# Mutating a minibinder against 3-phosphoglycerate kinase

The target was 3-phosphoglycerate kinase from Gammaproteobacteria, possibly just one domain of it.

Target sequence: MRTCFMLAGLLMVAPAWSFPFEVSEKIKGVDIAVETMDLGDNTGAVSLENYGSDAAQCNVRFRSGPGVPVSRNARIEPGQKSHVTAGFNHQVIRMRVDVRCQPAKGKR

Starting binder sequence: SYNLSEEERERIIKLLSKAFKEALEAHINGKSDETIDNIFLNAYLEAAEEVKNKEGVKAYLKAYRRAFKGIKEIIEEERRRNQ

Here is the predicted structure of the unmutated complex.
Amino acid sequence: MRTCFMLAGLLMVAPAWSFPFEVSEKIKGVDIAVETMDLGDNTGAVSLENYGSDAAQCNVRFRSGPGVPVSRNARIEPGQKSHVTAGFNHQVIRMRVDVRCQPAKGKR
Amino acid sequence: SYNLSEEERERIIKLLSKAFKEALEAHINGKSDETIDNIFLNAYLEAAEEVKNKEGVKAYLKAYRRAFKGIKEIIEEERRRNQ
Repeated sequence: MRTCFMLAGLLMVAPAWSFPFEVSEKIKGVDIAVETMDLGDNTGAVSLENYGSDAAQCNVRFRSGPGVPVSRNARIEPGQKSHVTAGFNHQVIRMRVDVRCQPAKGKR
Repeated sequence: SYNLSEEERERIIKLLSKAFKEALEAHINGKSDETIDNIFLNAYLEAAEEVKNKEGVKAYLKAYRRAFKGIKEIIEEERRRNQ
């Protein structure tokens, strides 16, 4: 059976479905660039890059229709880039992403 | 839509095939869907850094993730039958 798994790896039946993002940014006191990316399979990714001089604490909330919202937290040091992902078990028509960032506590 | 050179195509396939194997091992070992998503994301980021045609890289990523979903379903069905 293990040999059969290798032969099934590239079977394609239908075109990939893509969904738009709806992004809301509330970024205060830090310089964070936000980029979104559709990974397929009803999964989204958000890239956060810190162009500022202060560490940032970010929360990214992924929402899609009937699904339970998914929250991801990231601390991003100056000059650092971080990525978070979330996938849903239903067909995503539109993925809503709320990004909130502020200076990280106890550090400059 | 994907004017990829043979060299670029070979590199994308190499990176995503490695990610596919790693993701499969992670799934079999009970790792979360988030872990699996991160394996594929990291392979995409590495490929996109080396290959200019990001849309071509994304097309390959989506194809590999679709194939992975198919194999994941086969494995889960097989486990249910053996319980």

All structures and effects on binding below are a model's predictions, not measurements.

## 1. F20Q and D37Y

Binding-wise, the mutant carrying F20Q and D37Y was predicted to be severely impaired. Binder F20, in helix 1, had made no lasting target contact, while D37, in helix 2, had rested against target T43. The mutant could not be placed reliably on the target. Tyrosine may have crowded the interface, or losing phenylalanine may have weakened the binder's fold. The parent sequence was kept.

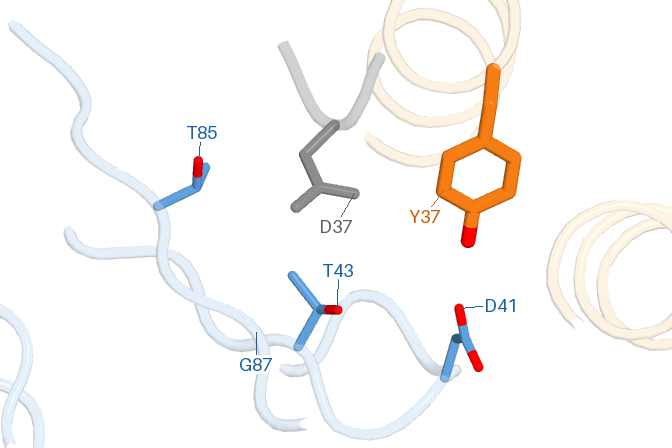
D37Y overlaid on the earlier design's pose near target D41, T43, T85 and G87, with the old side chain gray, the new one orange and target residues blue. These views use one predicted model apiece and draw its polar contacts as dashes; the text follows the consensus of the predictions, so the two can differ.

## 2. R65M and I71E

The computed verdict on R65M with I71E was greatly reduced binding. Binder R65, in helix 3, had lain against target L39 and hydrogen-bonded to its backbone and to target T43; I71 had no stable target contact. Methionine keeps a long, greasy chain but cannot donate those bonds. That may explain why no convincing complex emerged, although I71E could also have contributed. Neither mutation was retained.

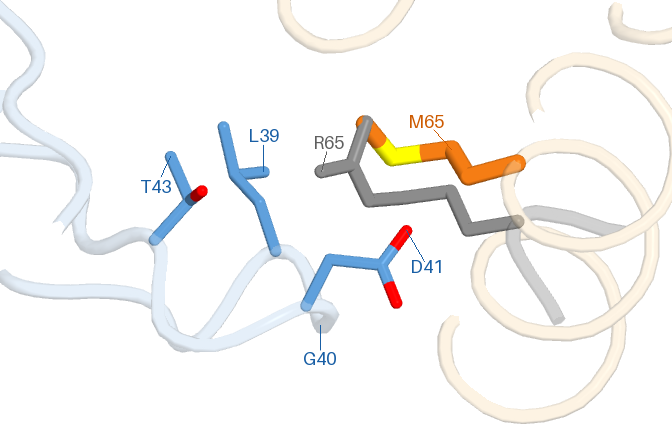
R65M beside target L39, G40, D41 and T43.

## 3. L41F

The predicted effect of L41F on binding was detrimental. Binder L41, in helix 2, had nestled among M37, L39, A45 and H83 on the target's strands. With phenylalanine, the binding position became uncertain. Both residues are hydrophobic, so shape was the likelier problem: a broad, rigid ring may fit this patch less well than leucine. The parent sequence stayed in place.

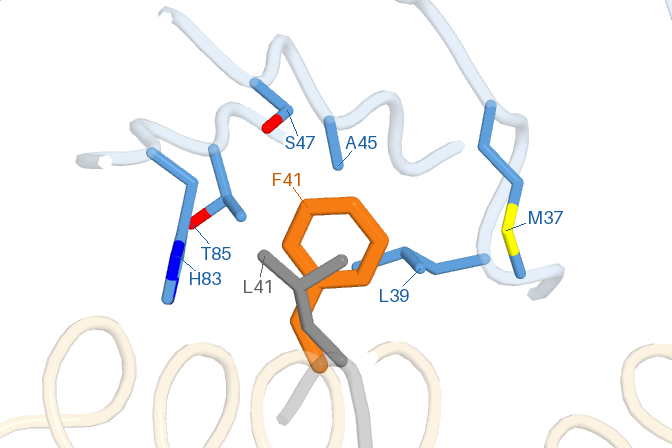
L41F with target M37, L39, A45, S47, H83 and T85.

## 4. K58Q

If tested, K58Q would be expected to come out far ahead of the parent sequence. Binder K58, in helix 3, had only grazed target M37, whereas glutamine hydrogen-bonded to the backbone of target D38. Its shorter, neutral side chain apparently put an amide at the right distance. Elsewhere, binder K54 gained a salt bridge to target E35, and binder R65 stopped packing against target L39. This mutant became the parent sequence.

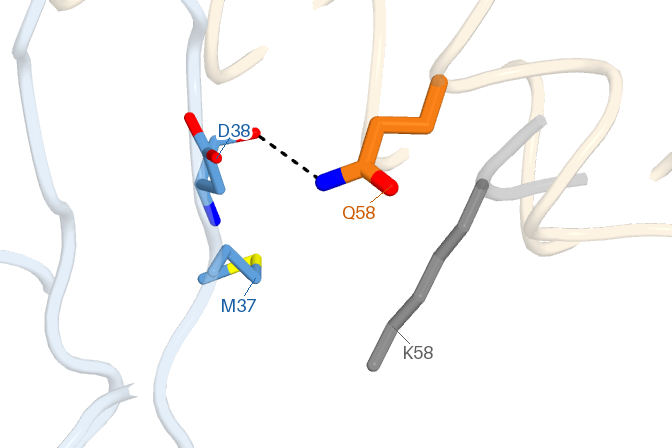
K58Q next to target M37 and D38.

## 5. S17Y and R65M

For binding, the mutant with S17Y and R65M was modelled as badly impaired. Binder S17, in helix 1, had touched target C4, and binder R65 still hydrogen-bonded to the backbone of target L39. No dependable pose remained. A second setback involving R65M suggested that arginine's hydrogen bonding mattered, but the bulky new tyrosine was an alternative cause. Both mutations were dropped.

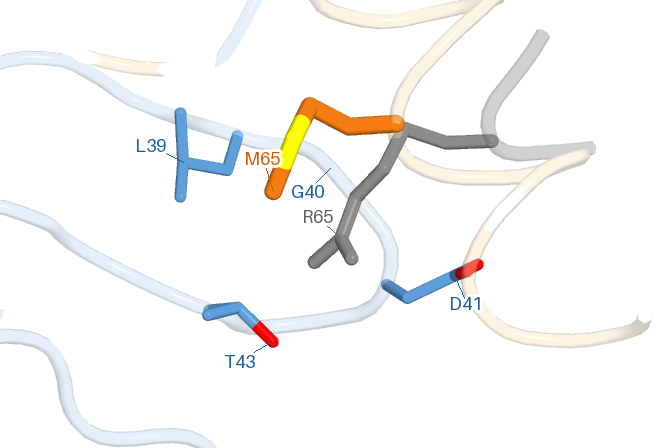
R65M shown with target L39, G40, D41 and T43.

## 6. N38L and I74K

The predicted verdict on N38L with I74K was improved binding. Binder N38, in helix 2, had by now only a glancing contact with target T85; leucine instead packed against target H83, whose ring offers a flat surface for a nonpolar side chain. Binder D37 also settled against target T85, and binder R65 returned to packing on target L39.

Position 74 had no persistent target contact with either side chain. Leucine thus offered the more visible explanation, though its share was not isolated. Both mutations were carried forward.

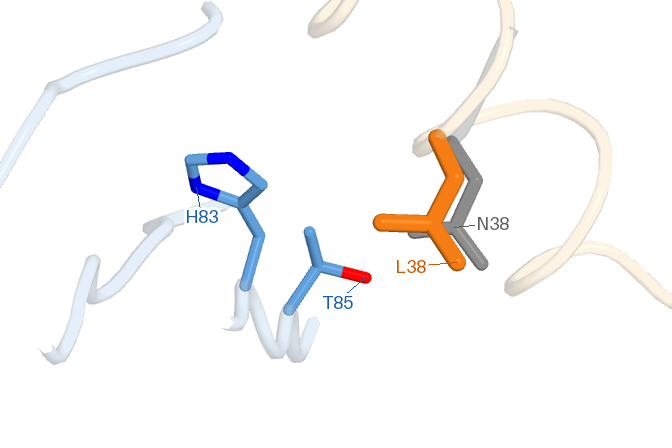
N38L near target H83 and T85.

## 7. N42I

The modelled effect of N42I on binding was strongly detrimental. Binder N42, in helix 2, had merely brushed target H83, yet isoleucine left the complex without a reliable arrangement. So light a contact did little to explain the loss. Perhaps this edge of the interface needed a small polar residue and could not accommodate a larger hydrophobic one. Asparagine was kept.

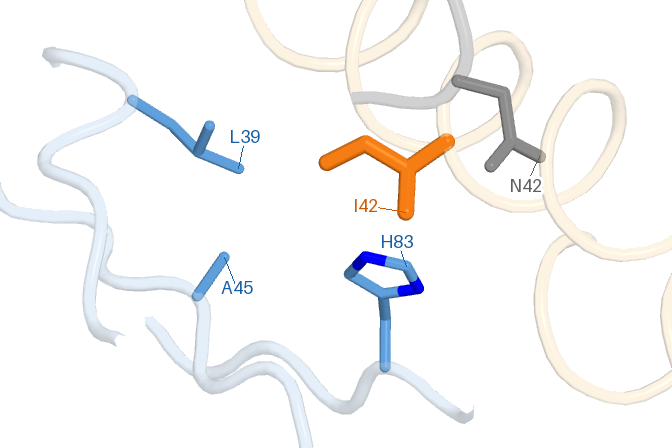
N42I alongside target L39, A45 and H83.

## 8. L41K and A63E

In a test, L41K with A63E should fall far behind the parent sequence, according to the prediction. Binder L41 had contacted target M37, L39, A45 and H83, and binder A63, in helix 3, had leaned on target L11. The mutant found no trustworthy pose. Both mutations put charges against largely nonpolar surfaces, where shedding water is costly, so either could have been responsible. Neither was adopted.

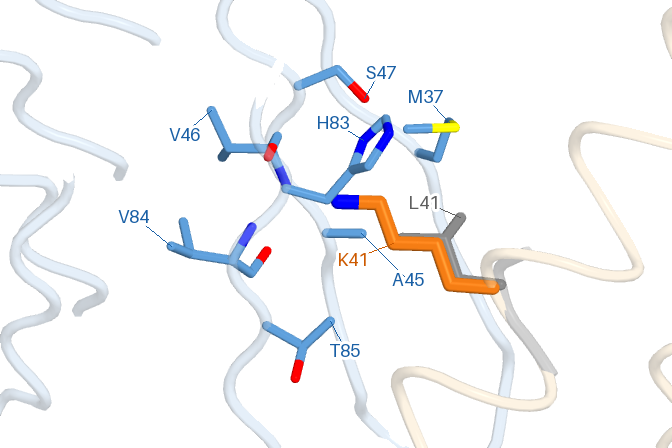
L41K overlaid on the earlier design's pose, with target M37, A45, V46, S47, H83, V84 and T85.

## 9. K14E and Y64F

Binding-wise, the variant with K14E and Y64F was predicted to be improved. Binder position 14, in helix 1, made no sustained target contact before or after. In helix 3, F64 packed against target L11 as Y64 had, while binder R65 again lost its packing with target L39.

Removing a hydroxyl beside a leucine may have helped, as might the charge reversal on helix 1, but the contacts did not explain the gain. Both mutations entered the parent sequence.

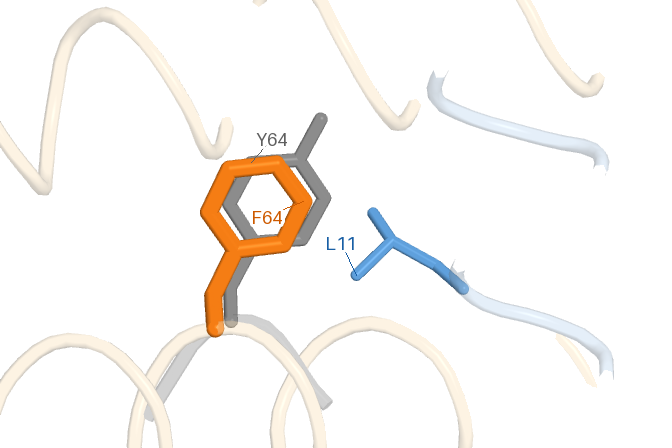
Y64F beside target L11.

## 10. N42L and Y44F

The model's verdict on N42L with Y44F was sharply reduced binding. In binder helix 2, N42 had skimmed target H83 and Y44 had rested on target M37. The mutant's placement was unresolved. Together with N42I, this hinted that position 42 disfavored larger hydrophobic residues, though loss of the Y44 hydroxyl could also have mattered. The parent sequence was unchanged.

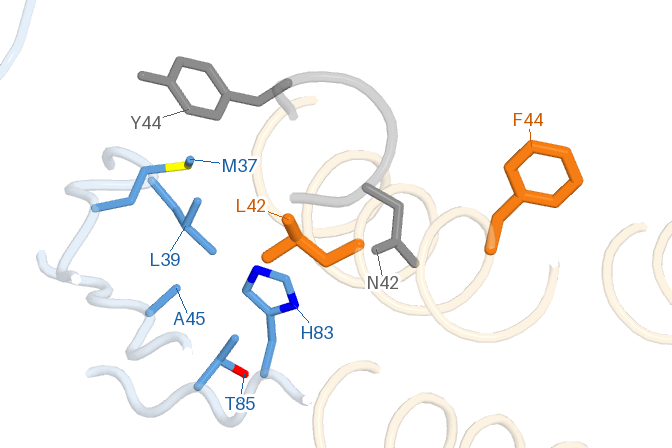
N42L and Y44F with target M37, L39, A45, H83 and T85.

## 11. L45P

The effect of L45P on binding was computed to be highly detrimental. Binder L45 had been in light contact with target M37 and H83, and with proline no credible pose appeared. Proline lacks the backbone NH that a helix needs for hydrogen bonding, so it probably distorted helix 2, which also carries L41 and Y44. Leucine stayed.

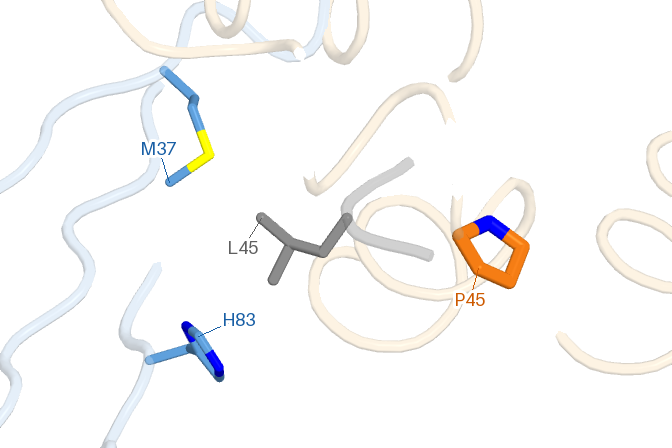
L45P overlaid on the earlier design's pose near target M37 and H83.

## 12. E34Y

If tested, E34Y would be expected to finish about level with the parent sequence. Binder E34, early in helix 2, had formed a salt bridge with target R72. Tyrosine instead lay across target R72, V84 and T85, while binder D37 lost a hydrogen bond to target T85. The added packing seemed to roughly offset the lost polar interactions. Glutamate was retained.

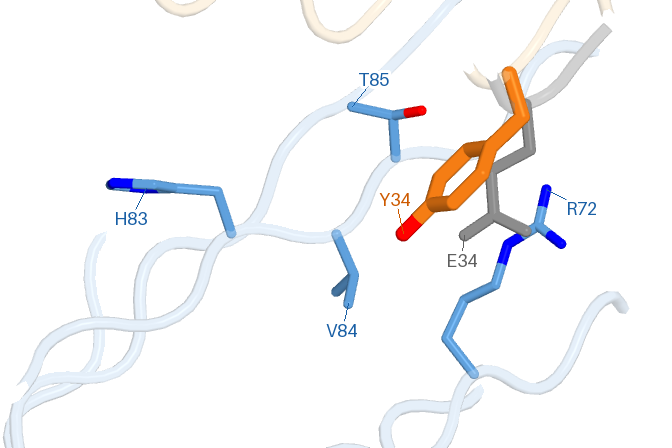
E34Y with target R72, H83, V84 and T85.

## 13. I13V and L41I

In predicted binding, the mutant with I13V and L41I was impaired. Binder I13, in helix 1, had touched target C4, a contact the shorter valine did not hold. Binder I41 kept target L39, A45 and H83 but lost M37, although binder R65 regained its packing on target L39. Isoleucine branches closer to the backbone than leucine and perhaps could not span the patch. Either lost contact could account for the decline, and neither mutation was kept.

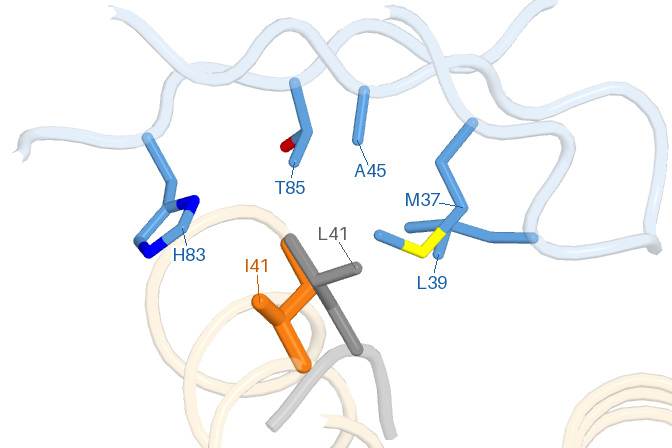
L41I among target M37, L39, A45, H83 and T85.

## 14. R9D

The predicted verdict on R9D was much weaker binding. Neither arginine nor aspartate at this position in binder helix 1 held a consistent target contact, so the contacts gave no explanation. Aspartate is a poor helix former, and a negative charge near the binder's E6, E7, E8 and E10 may have destabilized the helix. Arginine remained.

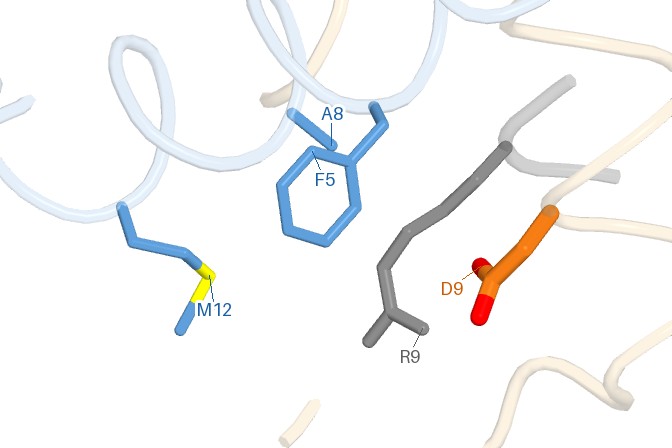
R9D with target F5, A8 and M12.

## 15. A48R

The computed effect of A48R on binding was favorable. Binder A48, in helix 2, had no regular contact with the target, but arginine reached target E35 and formed a salt bridge. Its length and positive charge presumably suited this acidic residue beside the nonpolar patch. Binder R65 also recovered its packing on target L39, while binder D37 gave up its hydrogen bond to target T85. A48R joined the parent sequence.

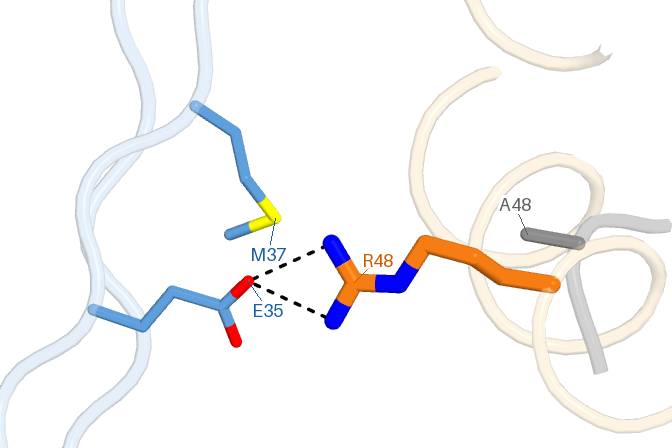
A48R near target E35 and M37.

## 16. L41F and V51I

Put to a test, L41F with V51I would be expected to trail the parent sequence. This time binder F41 kept leucine's contacts with target M37, L39, A45 and H83, and binder position 51, in a loop, stayed without a lasting target contact. Binder Q58 gained packing on target M37, and binder K62 gained packing on target L39 and a hydrogen bond to target S18.

However, binder R48 lost its salt bridge to target E35. The larger ring may have shifted helix 2, consistent with the earlier setback for L41F alone, though V51I could have played a part. Both were discarded.

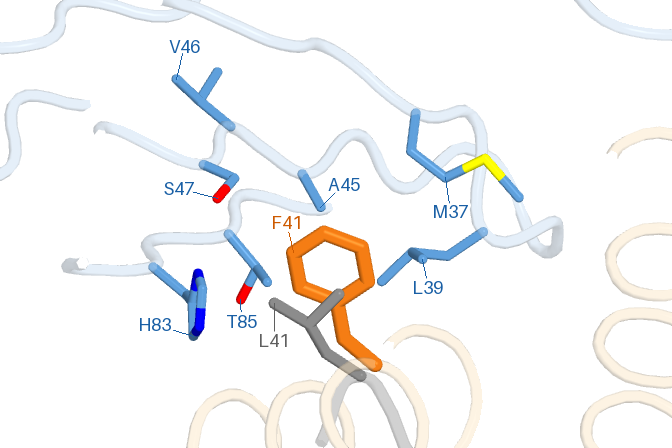
L41F surrounded by target M37, L39, A45, V46, S47, H83 and T85.

## The final design

The best design was mutant 15, carrying K14E, N38L, A48R, K58Q, Y64F and I74K. Its interface was modelled with confidence, and it was predicted to bind far better than the starting binder.

Final binder sequence: SYNLSEEERERIIELLSKAFKEALEAHINGKSDETIDLIFLNAYLEAREEVKNKEGVQAYLKAFRRAFKGIKEKIEEERRRNQ

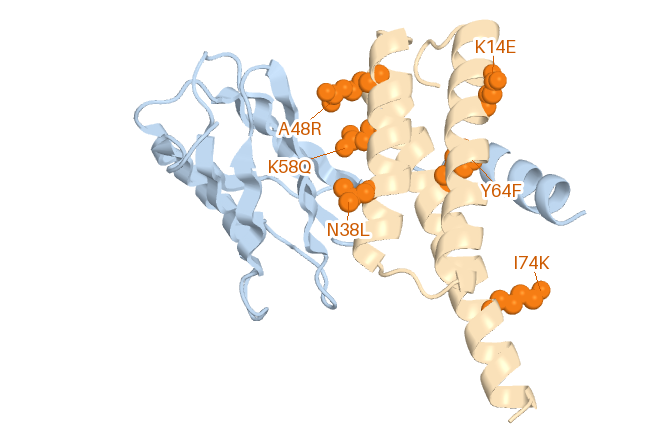
The final complex, with the target pale blue, the binder pale orange and side chains that differ from the start as orange spheres.

## What this target wants from a binder

The predictions favored a hydrophobic center on target M37, L39, A45 and H83, covered by binder L41, Y44, L45 and L61. Leucine looked best at position 41, where every mutant with phenylalanine, isoleucine or lysine fared worse.

Around that center, they favored complementary charges: binder E34 with target R72, binder R48 with target E35, binder K62 with target D38, and binder K69 with target D41. Tyrosine served about equally well at 34. Hydrogen-bond donors also met the target's backbone, with binder Q58, K62 and R65 reaching target D38, W17 and L39, respectively. Glutamine at 58 and arginine at 48 were the gains traceable to single mutations; N38L, I74K, K14E and Y64F appeared beneficial only as tested, in pairs.

The predictions argued against proline within binder helix 2, larger hydrophobic residues at 42 and aspartate at 9. With less certainty, since other mutations accompanied them, they also disfavored methionine at 65 and new charges facing nonpolar parts of the target.